How does a small helical protein grip a surface where acidic side chains sit right beside greasy and aromatic ones? Covering nonpolar groups usually pays, but taking water away from a charge is costly unless a partner replaces it. That is the problem posed by this site, made of loops and strands, on the DUF5301 domain-containing protein from Eubacteriales.

The target sequence is: MKKILSFLIAGIMACSAAGCSKKNANPISLPEESTIQSIDITVGEKTEKYSDSEWISQCISSMNNAQATAKESVQDIPQVDEYIKIDINTEGAKSTLFVYLEKNDYYIEQPYQGIYKTDSAFYQTITGNH

The starting minibinder, of 74 residues, is: QLQQLLAENERFFRAVVRRREAEGQDAPLTRAERRRARELKRRLEAELERAPATPEQEPYAYAQLRYFERLLQQ

Folding the sequences together gives this model.
Amino acid sequence: MKKILSFLIAGIMACSAAGCSKKNANPISLPEESTIQSIDITVGEKTEKYSDSEWISQCISSMNNAQATAKESVQDIPQVDEYIKIDINTEGAKSTLFVYLEKNDYYIEQPYQGIYKTDSAFYQTITGNH
Amino acid sequence: QLQQLLAENERFFRAVVRRREAEGQDAPLTRAERRRARELKRRLEAELERAPATPEQEPYAYAQLRYFERLLQQ
């Protein structure tokens, strides 16, 4: 009779089934582009409002392309000397993110969602384009 | 009320992250941390039910609730 089913194969060496949550942050969570009325960019004490749909579309696309990191965002405001605040305005709601340079790398931080690596091109778009 | 809760929750999250970094990013939540997280989450939910967040507080309040849910799934 052949009833020797080998459950030993899986049960013994499955030490790596621990859930493996040593992963990058969840995806950046932005409003649907069609719901966005404007984006406010605050640098220091100056705020610029952008309502142009093409500018907004490019900004959103750039942020969605940022690469998730394994860094945890556990603060309302980044713990860095200088940051840029991004407020994405929709009907009756606002989404806030931050952008900063740290050790030659550019980051987008969405509070309690994640920290995402971006690039100098995006940084120049939100600080230098008028 | 809400601002105080948000600040208290931020301190808790920082403490958890610091401990996990010291022990390895994969360190599980301790039983005490899990209990505290459940308590803090309930207090934040109750406060939001009692009084709506201002527009300035709303994104942070709901972001914290989502973070609590992710933390407690471990």

All structures and effects described here come from computation, not from experiment. Each trial makes one or more swaps in the parent, the best binder so far, and the parent changes only when a variant outranks it.

What does Y to R at position 60, in the binder's third helix, do?

Prediction: Computed binding is unchanged. The tyrosine rests against target D76 and P111. Arginine forms a salt bridge with D76 but gives up P111, and the bridge from binder E56 to target K94 also goes, so gains and losses may cancel.

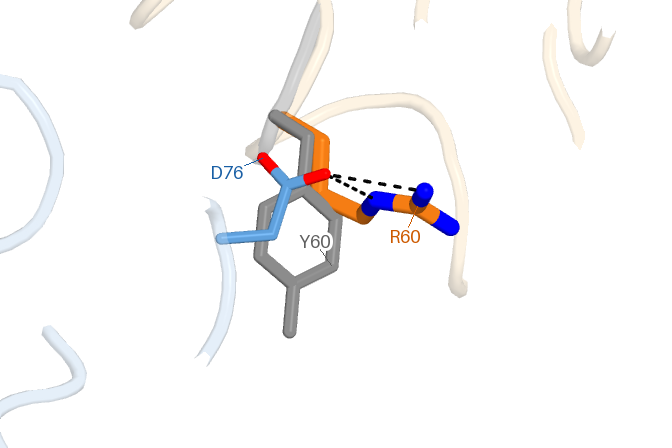
Y to R at position 60 is shown with the old side chain gray, the new one orange and target D76 blue. Throughout, dashed lines are the polar contacts of just the one model drawn; the description keeps to bonds found in a majority of the models.

How about D to W at position 26, in a binder loop?

Prediction: The calculation has no preference. Aspartate grazes target S21, and tryptophan only grazes target K23. A large ring presumably earns little when it covers so little.

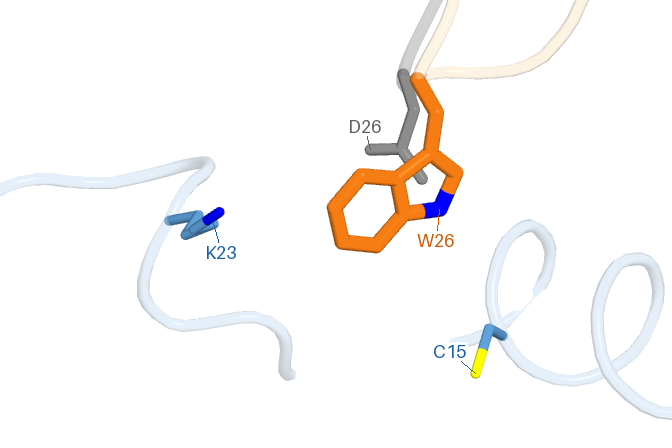
D to W at position 26 appears with target C15 and K23.

What if Y to R at position 60 is joined by Y to R at position 67?

Prediction: The pair is disfavored by the calculation, and no reliable pose emerges. In the parent, Y67 hydrogen-bonds to target E72 and lies against V74 and Y112. Since the swap at 60 is neutral alone, suspicion falls on losing Y67, or on losing both rings together.

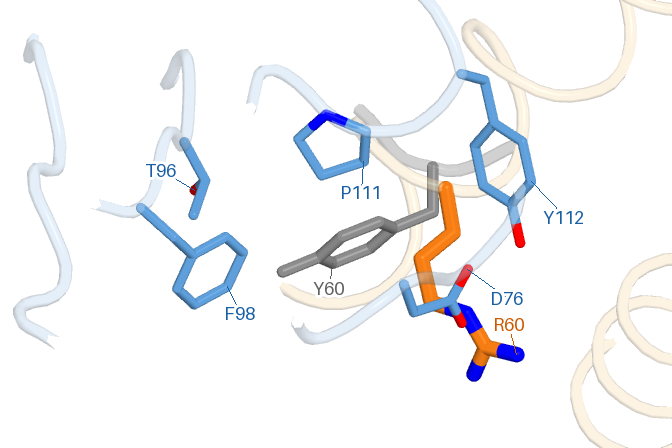
Y to R at position 60 is overlaid on the parent's pose near target D76, P111 and Y112.

Does R to A at position 66, in the third helix, matter?

Prediction: Modelled affinity holds steady. Neither side chain keeps a contact with the target, so trimming the arginine apparently removes nothing the interface uses.

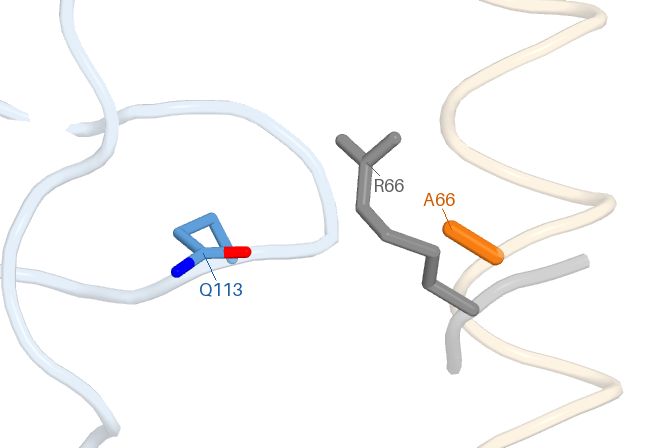
R to A at position 66 is drawn with target Q113.

And L to M at position 6, in the first helix?

Prediction: Computed affinity increases, and this variant becomes the parent. Neither residue contacts the target consistently. Elsewhere, binder R70 gains a hydrogen bond to target Q113 while binder E56 loses its bridge to K94, but the contacts offer no clear explanation for the gain.

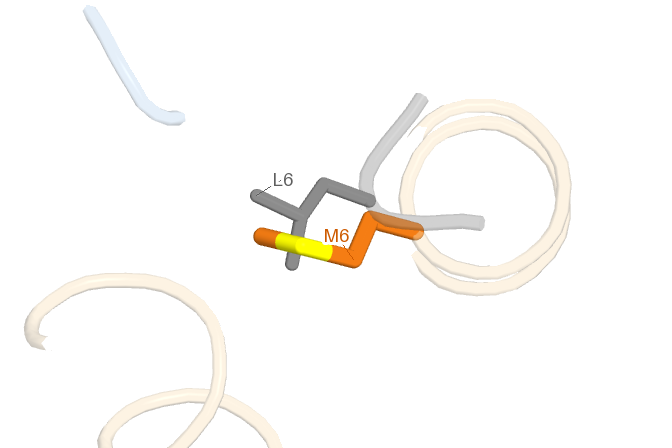
L to M at position 6 has no target residue near enough to draw.

What follows from Q to Y at position 25, in the binder loop?

Prediction: Modelled binding is unchanged. Glutamine brushes target K22 and A70, whereas tyrosine settles against K23 and A70. Binder E10 gains a hydrogen bond to target Y112, but binder V17 leaves target V74, perhaps offsetting the additions.

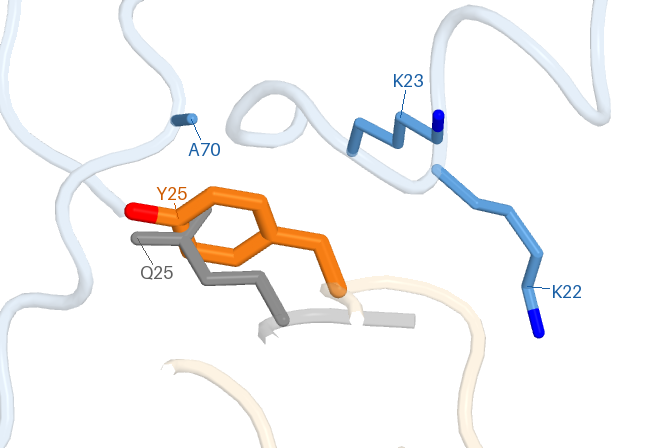
Q to Y at position 25 appears with target K22, K23 and A70.

How does Q to I at position 25 compare?

Prediction: Expected affinity again stays level. Isoleucine turns a glancing touch into packing against target K22, yet that contact seems to be worth little.

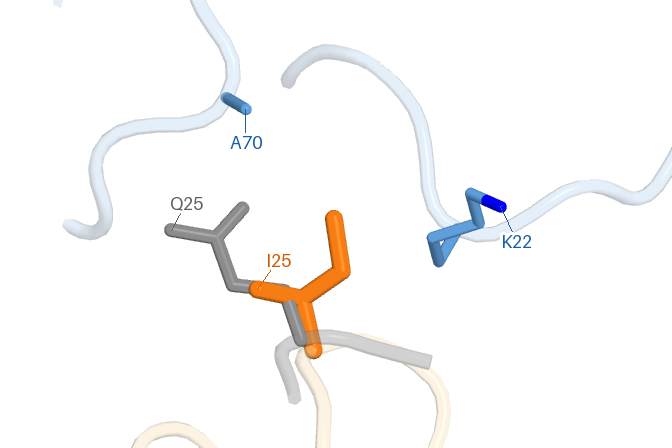
Q to I at position 25 is shown with target K22 and A70.

What happens with R to L at position 14 plus Y to Q at position 67?

Prediction: Computed binding is greatly reduced, with no dependable pose. Binder R14, in the first helix, only skims target V74, while Y67 engages target E72, V74 and Y112. Glutamine can hydrogen-bond but lacks a broad ring, making it the likelier cause, though the swaps are not separated.

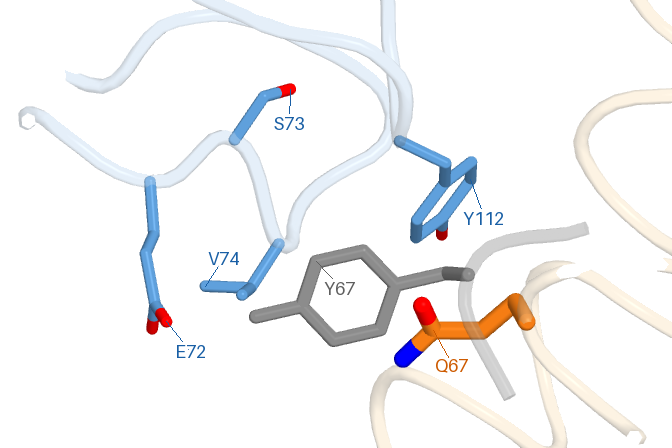
Y to Q at position 67 is drawn with target E72, V74 and Y112.

What about V to Y at position 17 with R to H at position 66?

Prediction: Modelled affinity decreases. Tyrosine meets target E72 and V74 from the first helix, as valine does, and position 66 still has no lasting contact. The larger ring may fit less comfortably, but the contacts do not settle which swap is responsible.

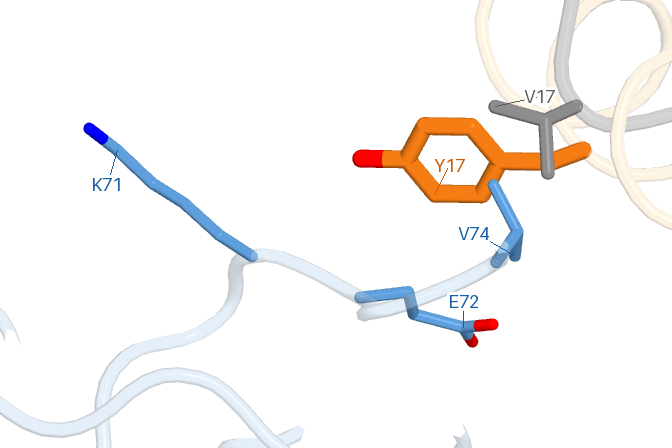
V to Y at position 17 appears with target K71, E72 and V74.

What does removing a side chain do, with Q to G at position 25?

Prediction: The calculation rates the two alike. The faint contacts with target K22 and A70 vanish, as does the bond from binder R70 to target Q113. Position 25 seems indifferent to aromatic, branched or absent side chains.

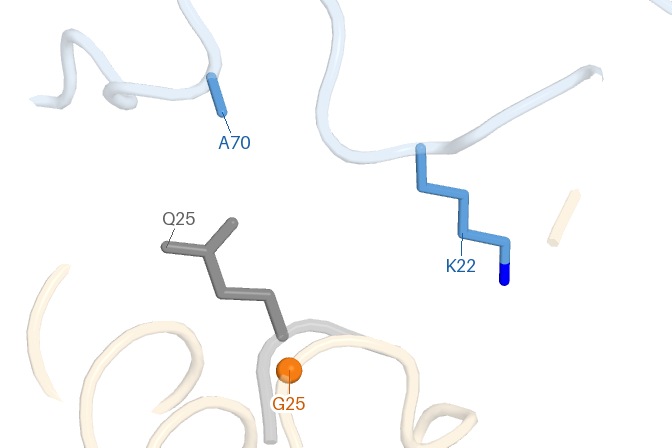
Q to G at position 25 is shown with target K22 and A70.

How do F to I at position 13 and Y to D at position 60 fare together?

Prediction: They are strongly disfavored by the calculation, and the binder cannot be placed with confidence. In the parent, F13 reaches from the first helix to target V74 and Y112, and Y60 lies against target D76. Both rings go, and an aspartate at 60 could repel D76.

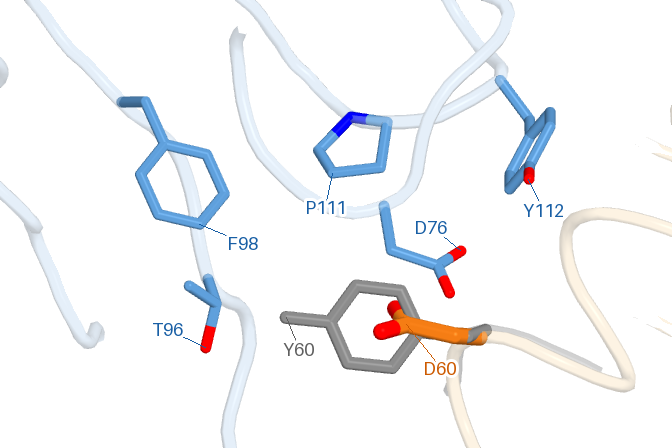
Y to D at position 60 is drawn with target D76, P111 and Y112.

What, then, of F to I at position 13 alone?

Prediction: Computed binding is reduced. Isoleucine still reaches target V74 and Y112, but binder Y67 loses V74. New packing by binder P59 on target K94 and T96, and by binder Y60 on target F98, does not compensate. The loss is smaller than for the pair, suggesting that aspartate at 60 adds its own penalty.

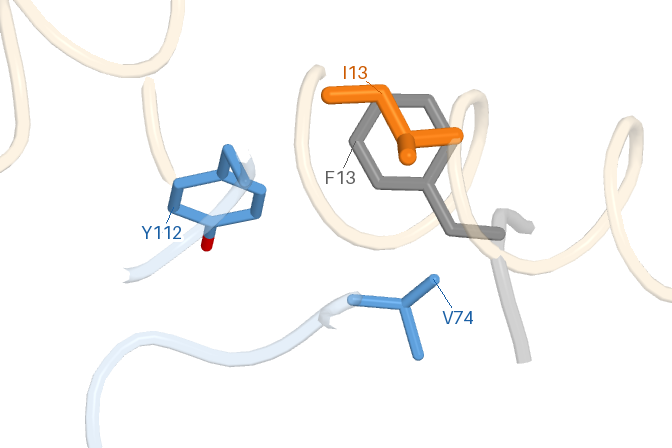
F to I at position 13 appears with target V74 and Y112.

What comes of A to D at position 63, in the third helix?

Prediction: The swap is expected to destabilize the complex. Both residues sit against target Y112, but aspartate brings a charge to the ring, probably at a cost in lost water. Binder R70 also loses its bond to target Q113.

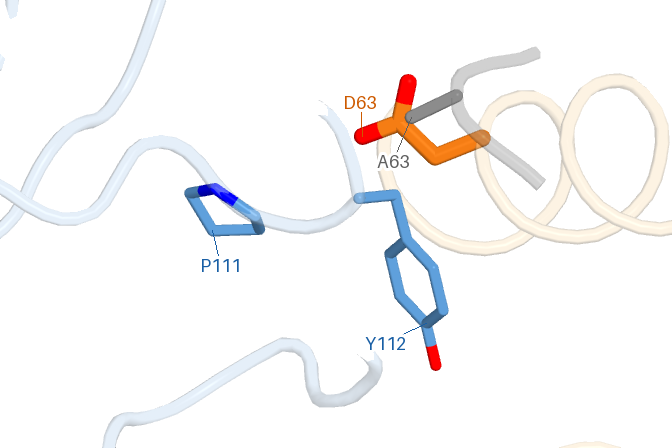
A to D at position 63 is shown with target P111 and Y112.

How does E to F at position 10, in the first helix, turn out?

Prediction: Modelled affinity decreases sharply, leaving no trustworthy pose. Glutamate leans on target Q75 and sits near the like charge of D76. Removing that repulsion is evidently not enough, and a bulky nonpolar ring may suit this polar spot poorly.

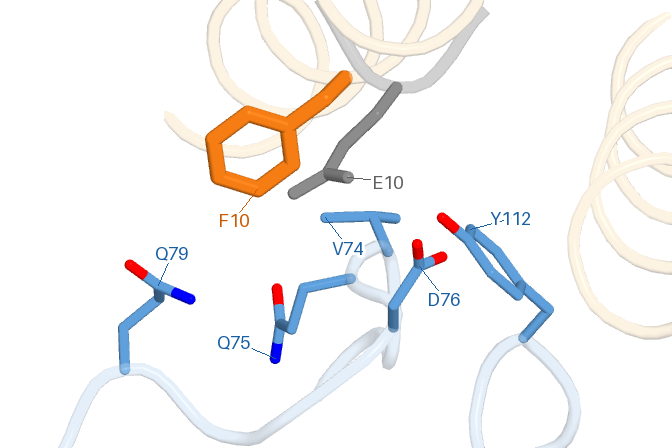
E to F at position 10 is drawn with target Q75, D76 and Y112.

And Q to F at position 64, in the third helix?

Prediction: Computed binding is greatly reduced, and the pose is uncertain. Glutamine both hydrogen-bonds to target Y112 and presses against it. Phenylalanine cannot supply that bond and may crowd the site.

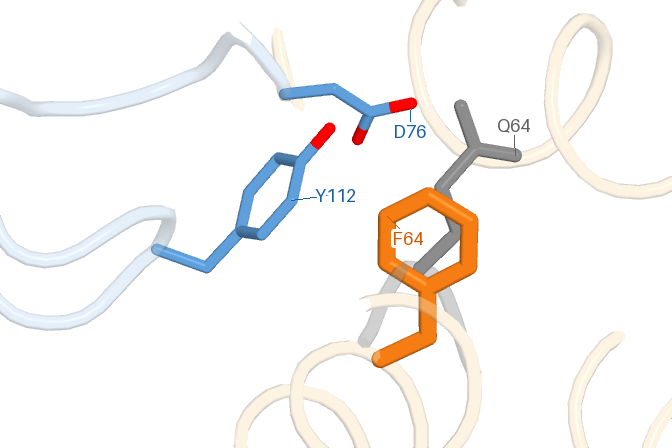
Q to F at position 64 appears with target D76 and Y112.

What does one ring for another do, with Y to H at position 67?

Prediction: The calculation disfavors it. Histidine loses the hydrogen bond to target E72 and scarcely reaches V74 and Y112, while binder R70 lets go of target Q113. The position appears to need tyrosine's reach and broad face, consistent with the arginine and glutamine variants.

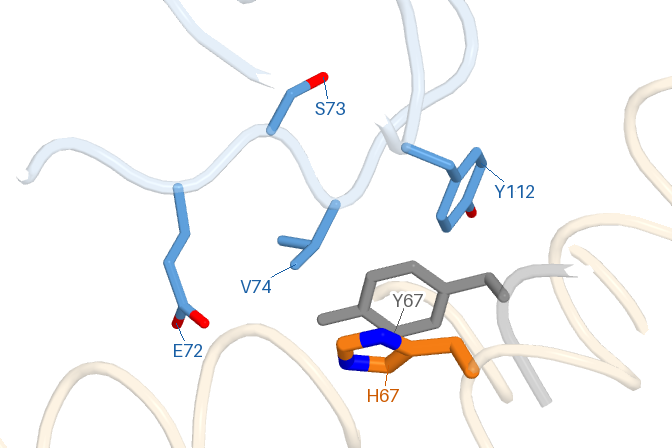
Y to H at position 67 is shown with target E72, V74 and Y112.

What if bulk is moved, with F to G at position 13 and A to W at position 63?

Prediction: The pair is expected to destabilize the complex severely, and no convincing pose is found. Glycine strips away the ring covering target V74 and Y112, and tryptophan may collide with Y112 where alanine fits. Either could be responsible.

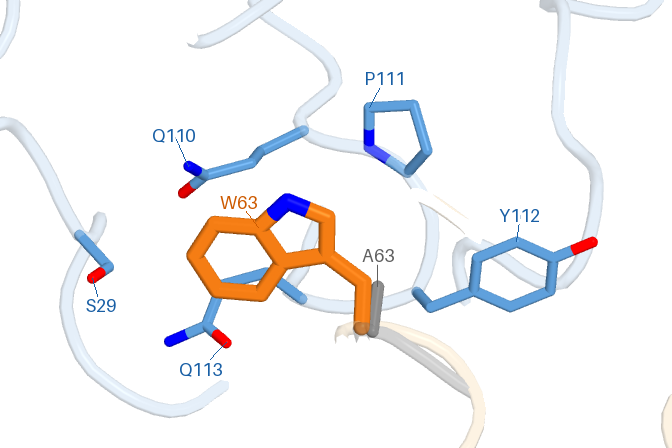
A to W at position 63 is overlaid on the parent's pose near target P111, Y112 and Q113.

What results from E to R at position 10 with A to G at position 63?

Prediction: Computed affinity increases greatly, and this variant becomes the parent. Arginine replaces the like-charge pairing at target D76 with a salt bridge and also lies against Y112. Glycine only brushes target P111 and Y112, while binder P59 gains target T96 and binder V17 loses V74. The charge reversal is an attractive explanation, but extra room at 63 may contribute, and neither swap is tested alone.

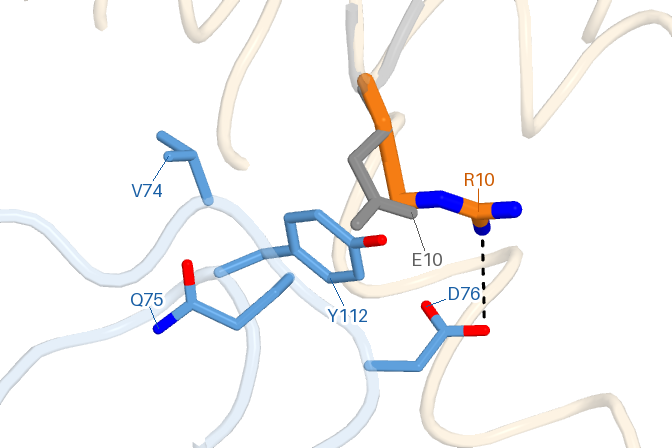
E to R at position 10 is drawn with target Q75, D76 and Y112.

The best design overall carries M6, R10 and G63, and its predicted binding is much improved over the start: QLQQLMAENRRFFRAVVRRREAEGQDAPLTRAERRRARELKRRLEAELERAPATPEQEPYAYGQLRYFERLLQQ

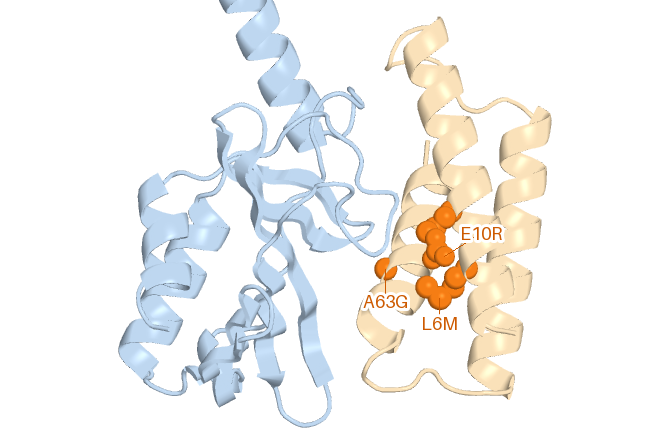
The final complex shows the target pale blue, the binder pale orange and the changed side chains as orange spheres.

So what does this target want? The predictions favor a binder whose first and third helices close around target Y112 and V74 while offering partners to the nearby acids. That means phenylalanine at 13 for packing, glutamine at 64 to hydrogen-bond with Y112, and tyrosine at 67 to cover both residues and bond with target E72. They favor arginine at 10, facing target D76, in combination with glycine at 63, and methionine at 6 for reasons the contacts leave open.

Around this core in the final model, binder Y60 covers target D76 and P111, binder R70 bonds to target Q113 and the Y112 backbone, and binder E56 pairs with target K94. Arginine is tolerated at 60, and the single swaps at 25, 26 and 66 make little difference. The calculations argue against acid at 63 and probably 60, phenylalanine at 10 or 64, smaller side chains at 13 or 67, and, less certainly, added bulk at 17 or 63.